# Side-chain replacements in a minibinder against diaminopimelate epimerase

The surface this 89-residue minibinder covered on diaminopimelate epimerase from Synergistota was mostly loop, with a short stretch of helix and a few strand residues. It mixed aromatic and aliphatic side chains with polar and charged ones.

Target sequence: MLEFTKIQGNGNDFIVIDNREGSMTSPDLSRLAASICERRQSVGADGLLVVEMSERENFTMRLFNNDGSEGEMCGNGARCIARYAWEKKIAGEKMSFETLAGPIHGVVTAPFVELDMGETNLSQGFWGQSLKVEGETFPFVYLVVGVPHCVLFVDNLEDFSHDSLRDIGRTVRYDTHRFPKGTNVNFVQRSGERTLKVVTYERGVEDLTLSCGTGSTASAIAASIVWEMAAPIQVQNPGGDNWVTVSFNETRSICKTYLTGKTVMIAEGRLYDEALPKDIE

Starting binder: SYLEEIRRVKFRGTRTGKIIILQILKTESGRKLFQIGLSEDDDEDKAEYFLFSTQNAELMEKELRELIPELSEEDVEKIMKEVKEALSQ

The predicted pose of the binder on its target:
Amino acid sequence: MLEFTKIQGNGNDFIVIDNREGSMTSPDLSRLAASICERRQSVGADGLLVVEMSERENFTMRLFNNDGSEGEMCGNGARCIARYAWEKKIAGEKMSFETLAGPIHGVVTAPFVELDMGETNLSQGFWGQSLKVEGETFPFVYLVVGVPHCVLFVDNLEDFSHDSLRDIGRTVRYDTHRFPKGTNVNFVQRSGERTLKVVTYERGVEDLTLSCGTGSTASAIAASIVWEMAAPIQVQNPGGDNWVTVSFNETRSICKTYLTGKTVMIAEGRLYDEALPKDIE
Amino acid sequence: SYLEEIRRVKFRGTRTGKIIILQILKTESGRKLFQIGLSEDDDEDKAEYFLFSTQNAELMEKELRELIPELSEEDVEKIMKEVKEALSQ
């Protein structure tokens, strides 16, 4: 029987297991993820998070998508595994962990986790321009928060259907004339003095998502500059909220960001051997 | 009411031969942003853009030279004349 914990962040749910003893190999973990993440047939989740030992950091985070493929990093997953590590006394409230995308630093104040999003170089963006897409015109900015992000400003997100936002997002995502490496697309509405509503078309997912941590961060940076919105900035995603702090260096060419989001410990239990892939039992 | 473009200057760089685009943008509070595009002759959509948000002309000039070292002294002087004028308003 295999012990597990189910946790979600902003509607992105995960099964979490402890593999610090190293008894499961990468092929084992891939098959496990594809099996136990299957909804209705097993526990069900978007992915499997695995805690492993690290020589350099408090632990190693591994992420397997529900199709068994290994991912590099996911901000919702990073918050979930940080919360898990603190709850299981694997790490203290301030922690760091290795990922395929590099080390991540976090602080757990349950049920919240704050992630260090690093530095964003503002000198490498496009500002004060507009896109015309499917008969609509969007003022937009472009910046890199780890990965490319377009921030399209909208007056009222409710004027757009889900299908319309997805179609617009796909068009911008694949505009390689403007964005040679493609881009994530964030539709951003100012909804309060320090509040944004955001919907993201996520590159790699190729659809609208419930939330995107770097998208929330990019949107908050954009709002901080365009509207001089004071931090902390509340970003309302379809799946849940994030809070972003933004600070600038002296030249205002670089900003430093932290992203906070809620986690929910859903359940823990043990999987029966009959529910596990062959040879993991 | 996102960003207002208050100035646009376009000229050919004396060393690079590229088209240099200087945009001066203004926020609602009056803060100035300076965006510089380097474009192959006829395609501004493929231009490489650099954003400068400091309100200090000396810091901007230093950063400009570091980020775009291929600009000639004449090009830098032309850009910085526009920047200094905008910051004085």
């Amino acid at each position: 029987m295999l012990e597990f914990t189910k946790i979600q962040g902003n509607g992105n749910d995960f099964i979490v297991i402890d593999n610090r003893e190293g008894s499961m190999t990468s092929p084992d973990l891939s098959r496990l993820a594809a099996s136990i993440c299957e909804r209705r047939q097993s526990v069900g989740a978007d992915g499997l998070l695995v805690v492993e030992m690290s020589e350099r950091e408090n632990f190693t985070m591994r992420l397997f998508n529900n199709d068994g493929s290994e991912g590099e990093m996911c901000g919702n997953g990073a918050r979930c595994i940080a919360r898990y590590a603190w709850e299981k006394k694997i790490a203290g409230e301030k922690m760091s962990f290795e990922t395929l995308a590099g080390p991540i630093h976090g602080v757990v104040t349950a049920p919240f986790v704050e992630l260090d999003m690093g530095e964003t170089n503002l000198s490498q963006g496009f500002w004060g321009q507009s896109l015309k897409v499917e008969g609509e015109t969007f003022p937009f900015v472009y910046l890199v928060v780890g990965v490319p992000h377009c921030v399209l400003f909208v007056d009222n997100l409710e004027d757009f259907s889900h299908d319309s936002l997805r179609d617009i997002g796909r068009t911008v995502r694949y505009d390689t004339h403007r964005f040679p490496k493609g881009t994530n697309v964030n539709f951003v509405q100012r909804s309060g003095e320090r509040t944004l509503k955001v919907v993201t078309y996520e590159r790699g997912v190729e659809d609208l998502t419930l939330s995107c941590g770097t998208g929330s961060t990019a949107s908050a940076i954009a709002a901080s500059i365009v509207w001089e919105m004071a931090a902390p900035i509340q970003v309302q995603n379809p799946g849940g909220d994030n809070w972003v702090t933004v600070s600038f260096n002296e030249t205002r060419s670089i900003c430093k960001t932290y992203l906070t989001g809620k986690t929910v410990m859903i359940a823990e239990g043990r999987l029966y051997d009959e529910a596990l892939p062959k040879d993991i039992e | 009411s996102y960003l207002e473009e208050i100035r646009r200057v376009k000229f050919r760089g004396t060393r690079t031969g590229k088209i240099i685009i200087l945009q001066i943008l203004k926020t609602e509070s009056g803060r100035k942003l300076f965006q510089i595009g380097l474009s192959e002759d006829d395609d501004e959509d493929k231009a490489e853009y650099f954003l400068f948000s400091t309100q200090n002309a000396e810091l901007m000039e230093k950063e400009l030279r570091e980020l775009i070292p291929e600009l000639s002294e004449e090009d830098v002087e032309k850009i910085m004349k526009e920047v200094k004028e905008a910051l004085s308003q």

In the starting model, the binder's strands lay against target Phe126, Trp127 and Ile225. One binder loop reached target His177 and Arg178, while the first helix met the target loop running from Glu250 to Ser253. All structures and effects here came from computing and comparing predicted interfaces, with nothing measured. Each mutant was judged against its parent, the best design up to that point.

## Leu67→Glu

Binding was evaluated for Leu67→Glu, which was predicted neither to help nor to hurt. Leu67, in the binder's first helix, had only grazed target Ser123. Glutamate rested against that serine and hydrogen-bonded to it. The new bond may have done little more than repay the cost of pulling water away from a carboxylate. The starting design remained the parent.

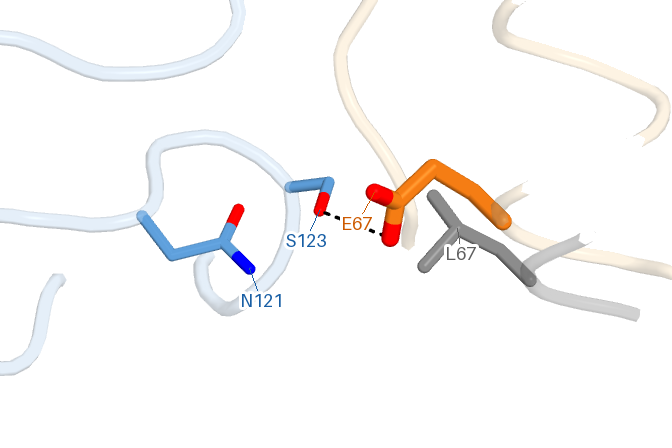
Binder Leu67→Glu, with the old side chain in gray, the new one in orange, and target Asn121 and Ser123 in blue. Only one of the repeated predictions is pictured each time, with dashes for its possible hydrogen bonds; the discussion ignores those that don't recur across predictions.

## Asp45→Gln

According to the prediction, the Asp45→Gln mutant bound about as well as the parent. This binder loop residue had touched target His177 and Arg178, forming a salt bridge with the arginine. Glutamine stayed against both but exchanged the salt bridge for a hydrogen bond to His177, apparently an even trade. The aspartate was retained.

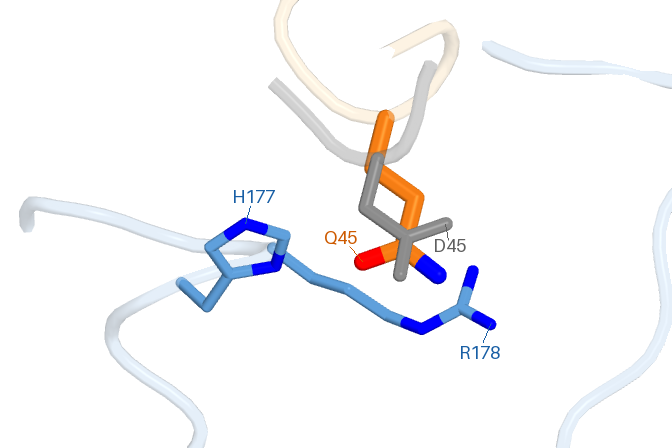
Binder Asp45→Gln beside target His177 and Arg178.

## Lys46→Gly

With Lys46→Gly, the binder's modelled hold on the target tightened greatly. The loop lysine had leaned on target His177, whereas glycine made no lasting contact, and the binder settled into a different pose. Binder Gln23 gained a hydrogen bond to target Gln129, while Thr27 and the backbone of Ser29 engaged target Glu228. In exchange, binder Leu33, Tyr49 and Leu51 lost their respective contacts with target Ile225, Phe126 and Trp127.

The benefit was presumably indirect. Glycine allows backbone angles that other residues resist, which may have let the binder reseat, although the contacts alone did not explain so large a gain. This mutant became the parent.

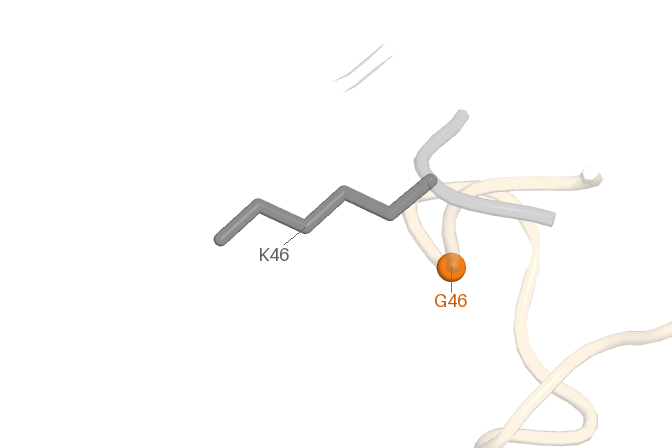
Binder Lys46→Gly, with the old binder laid onto the new pose and no target residue near enough to draw.

## Gln55→Asp

Gln55→Asp hurt predicted binding. From a binder loop, glutamine had lain against target Arg252 and hydrogen-bonded to it. Aspartate might seem a natural partner for arginine, but it is a carbon shorter and made no persistent contact, suggesting that reach mattered more than charge. The pose also moved, restoring some contact with target Phe126 and Trp127 but undoing the recent gains at Gln129 and Glu228. The replacement was dropped.

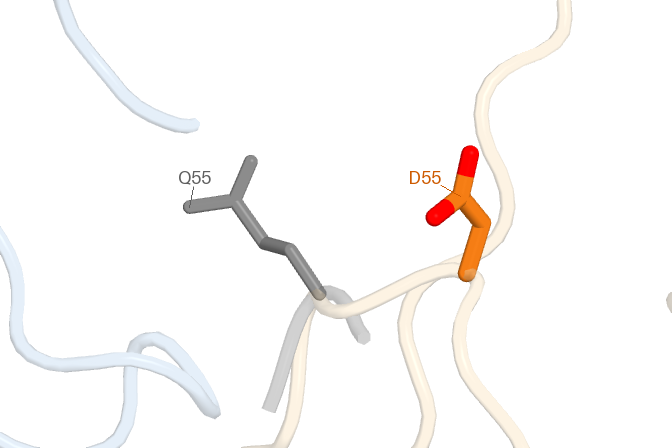
Binder Gln55→Asp, with the old binder superimposed on the new pose and no target residue close enough to show.

## Arg31→Leu

The Arg31→Leu mutant was predicted to bind far worse than the parent. Arg31, on the binder's third strand, had formed a salt bridge with target Glu228 while lying against target Arg252. Leucine removed that like-charge pairing, but it also lost the salt bridge and only brushed Glu228. Binder Asn56 came away from target Thr251 as well. The arginine's interactions seemed to be worth much more than any repulsion cost, and it stayed.

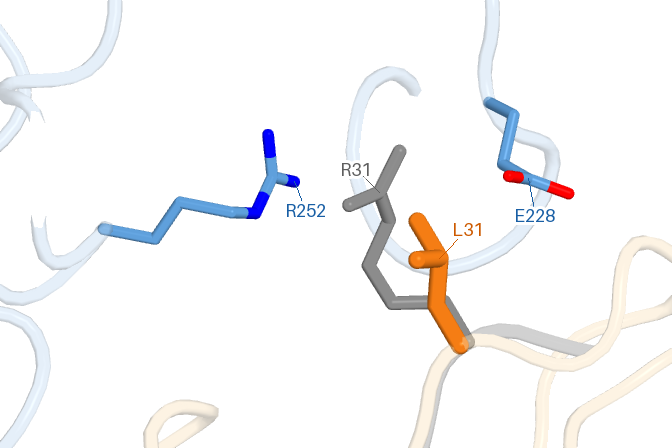
Binder Arg31→Leu with target Glu228 and Arg252.

## Arg31→Gly

With Arg31→Gly, the computed hold loosened sharply. Glycine gave up the contacts with target Glu228 and Arg252, and this time no others changed. Glycine also tends to destabilize strands, but leucine suits them and had fared badly too, so the likelier common cause was the loss of a long, positive side chain. The parent again kept Arg31.

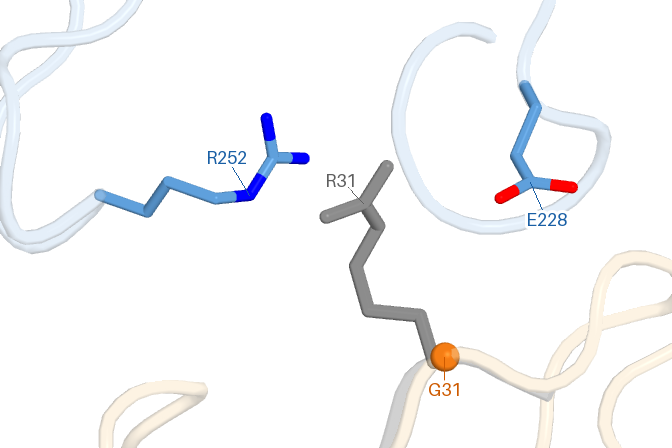
Binder Arg31→Gly with target Glu228 and Arg252.

## Leu33→Val

Binding was modelled for Leu33→Val, which hurt it badly. In the parent, this third-strand leucine sat against target Trp127, whereas valine found no stable contact. The binder shifted, and its Asp45 gained a salt bridge to target Arg178, but its Phe50 left target Phe126 and its Ser29 lost the backbone hydrogen bond to target Glu228. Valine is hydrophobic and comfortable in strands, so its shorter reach was the probable problem. Leucine was kept.

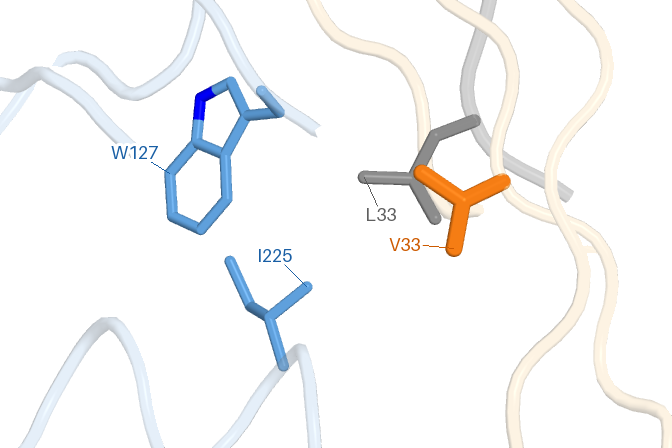
Binder Leu33→Val near target Trp127 and Ile225.

## Leu51→Phe

According to the prediction, the Leu51→Phe mutant bound better than the parent. Leucine, on the binder's fourth strand, had scarcely reached target Ser123. Phenylalanine nestled against target Leu122, Ser123, Trp127 and Ile225, and its backbone hydrogen-bonded to that of Ser123. The broad ring plausibly covered this largely nonpolar patch more fully.

The pose adjusted too. Among other changes, binder Leu25 met target Gly128 and binder Asp43 bonded to target His177, while binder Leu3 left target Trp127. This mutant, still carrying Gly46, became the parent.

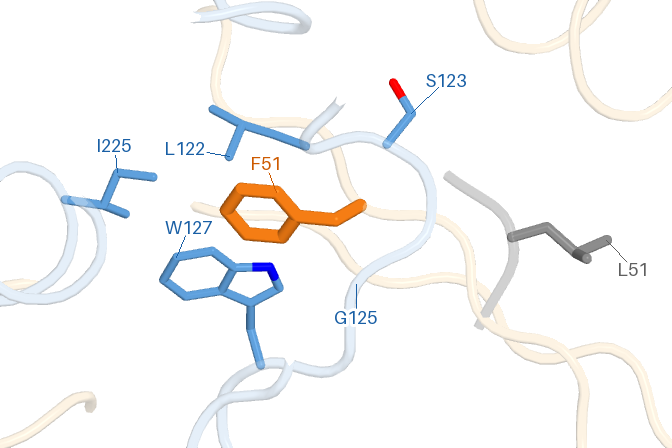
Binder Leu51→Phe among target Leu122, Ser123, Gly125, Trp127 and Ile225, with the old binder laid onto the new pose.

## Gly46→Arg

With Gly46→Arg, the predicted hold was essentially unchanged. Glycine had only skimmed target His177, while arginine lay against it much as the original lysine had. Since a long, positive side chain was tolerated in this loop, the earlier gain could not simply be put down to removing bulk or charge. Glycine may have mattered less once Phe51 was present. The parent kept Gly46.

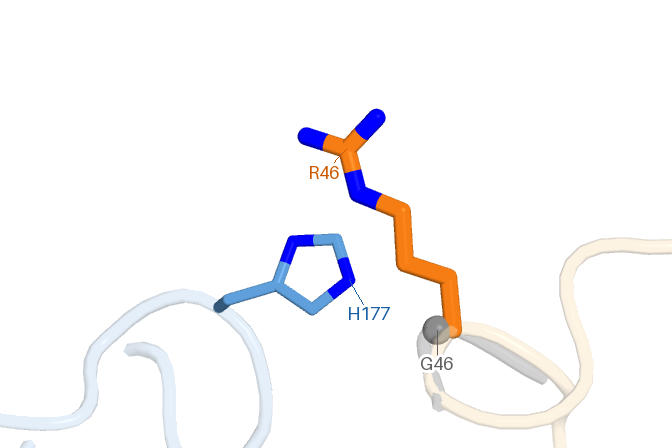
Binder Gly46→Arg next to target His177.

## Leu25→Ile

Leu25→Ile hurt binding in the model. Leucine, on the binder's second strand, had contacted target Trp127 and Gly128, but isoleucine made only glancing contact with the tryptophan. Binder Ser1 also lost its backbone hydrogen bond to target Trp227, and binder Thr54 parted from target Thr251. Leucine and isoleucine are isomers, so shape was the likely cause: branching nearer the backbone leaves less bulk at the tip. Leu25 stayed.

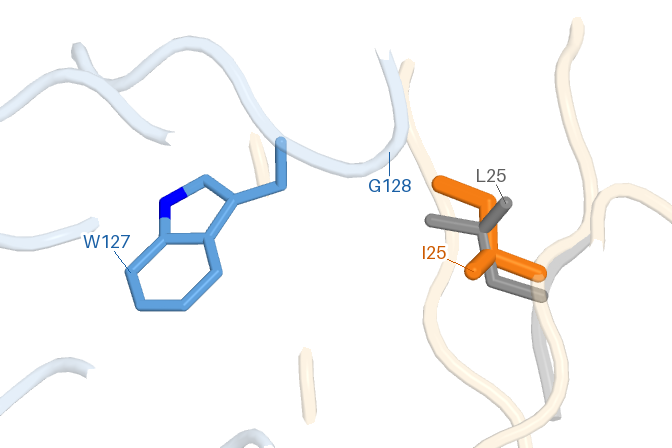
Binder Leu25→Ile with target Trp127 and Gly128.

## Leu67→Glu in the Gly46, Phe51 parent

In this background, the Leu67→Glu mutant was again predicted to bind much like its parent. Glutamate turned the helix residue's faint touch on target Ser123 into fuller contact, now without a hydrogen bond. Similar results in both backgrounds suggested a peripheral position, and the replacement was not carried forward.

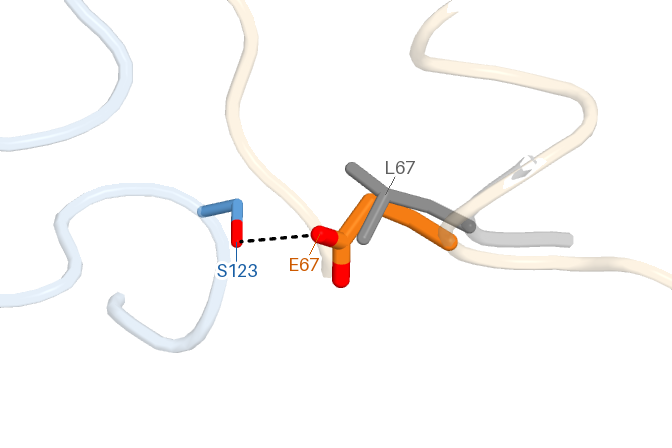
Binder Leu67→Glu beside target Ser123.

## Glu63→Leu

With Glu63→Leu, the modelled grip stayed about the same. Glutamate, in the binder's first helix, had hydrogen-bonded to target Thr251 and Ser253 and rested against the threonine. Leucine cannot make those bonds but fitted against both residues, while binder Thr54 lost touch with Thr251. Close packing apparently substituted for the polar interactions. The parent retained Glu63.

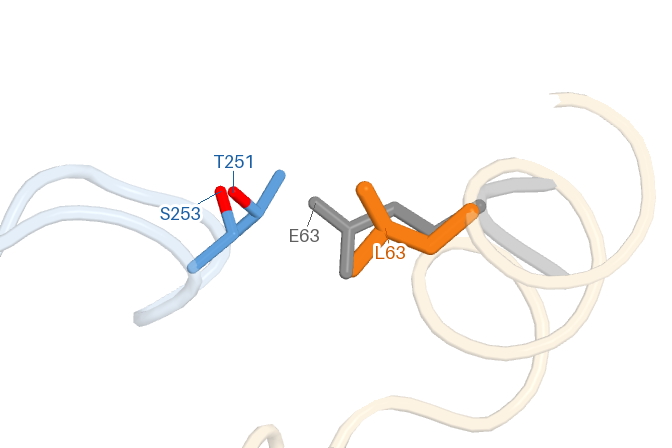
Binder Glu63→Leu with target Thr251 and Ser253.

## Glu63→Ala

Binding was computed for Glu63→Ala, which hurt it severely. Alanine lost the hydrogen bonds to target Thr251 and Ser253 and hardly reached the threonine. Taken with the leucine result, this implied that the position needed enough length to span the gap to the target loop, whether the tip was polar or nonpolar. Alanine was discarded.

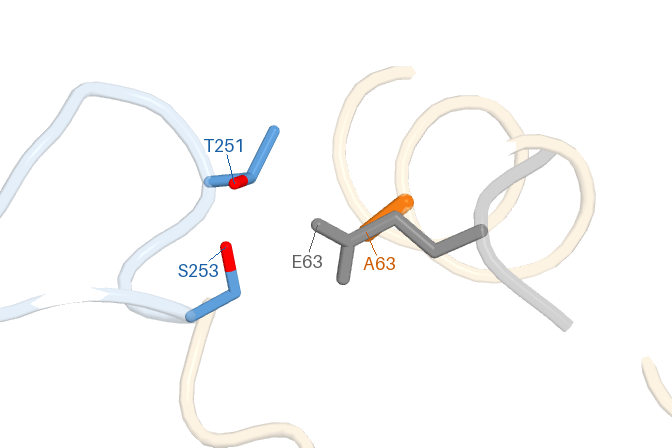
Binder Glu63→Ala with target Thr251 and Ser253.

## Gln35→Asn

The prediction put binding of the Gln35→Asn mutant roughly level with the parent's. On the binder's third strand, glutamine had lain against target Phe126 and Trp127 and hydrogen-bonded to the Trp127 backbone. The shorter asparagine preserved the bond but not the packing. Binder Leu25 also lost contact with target Trp127, and binder Ser1 lost its bond to target Trp227. The amide's hydrogen bond may therefore have been this position's main contribution. Gln35 remained.

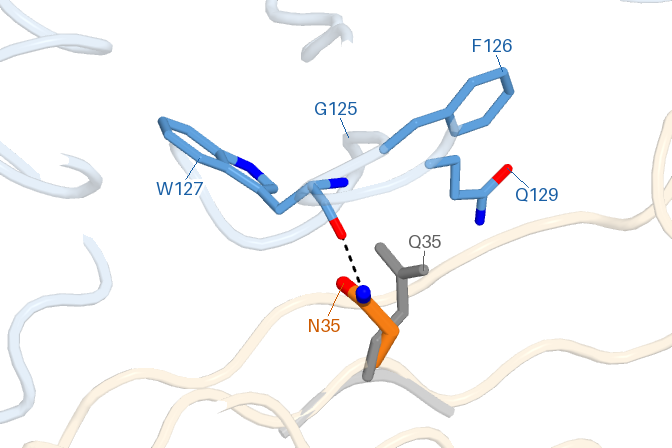
Binder Gln35→Asn near target Gly125, Phe126, Trp127 and Gln129.

## The design with Lys46→Gly and Leu51→Phe

The best design overall carried Lys46→Gly and Leu51→Phe. It was predicted to bind far better than the starting binder, and its interface was modelled with confidence.

Final binder: SYLEEIRRVKFRGTRTGKIIILQILKTESGRKLFQIGLSEDDDEDGAEYFFFSTQNAELMEKELRELIPELSEEDVEKIMKEVKEALSQ

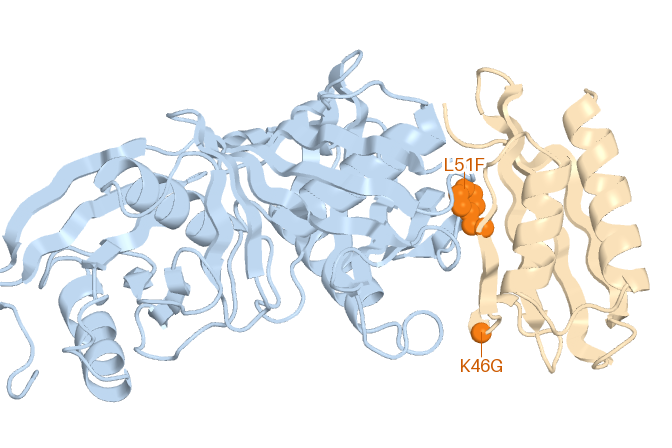
The whole final complex, with the target in pale blue, the binder in pale orange, and the replacements Lys46→Gly and Leu51→Phe as orange spheres.

## What this target wanted from a binder

The predictions favored well-fitted hydrophobic side chains over target Trp127, Ile225 and Leu122: phenylalanine at binder position 51, and leucine at 25 and 33. Around that patch, they favored reach. That meant arginine at 31 near target Glu228, glutamine over aspartate at 55, and glutamate or leucine at 63 against target Thr251 and Ser253.

Glycine at binder position 46 was much preferred to lysine, although arginine matched it once Phe51 was present. Binder positions 45 and 67 tolerated the alternatives tried, and either amide served at 35, bonding to the backbone of target Trp127.

The replacements to avoid, by these predictions, were those that drew a working binder side chain back from the target: β-branched isoleucine at 25 or valine at 33, aspartate at 55, alanine at 63, and leucine or glycine in place of Arg31, even with a like charge nearby.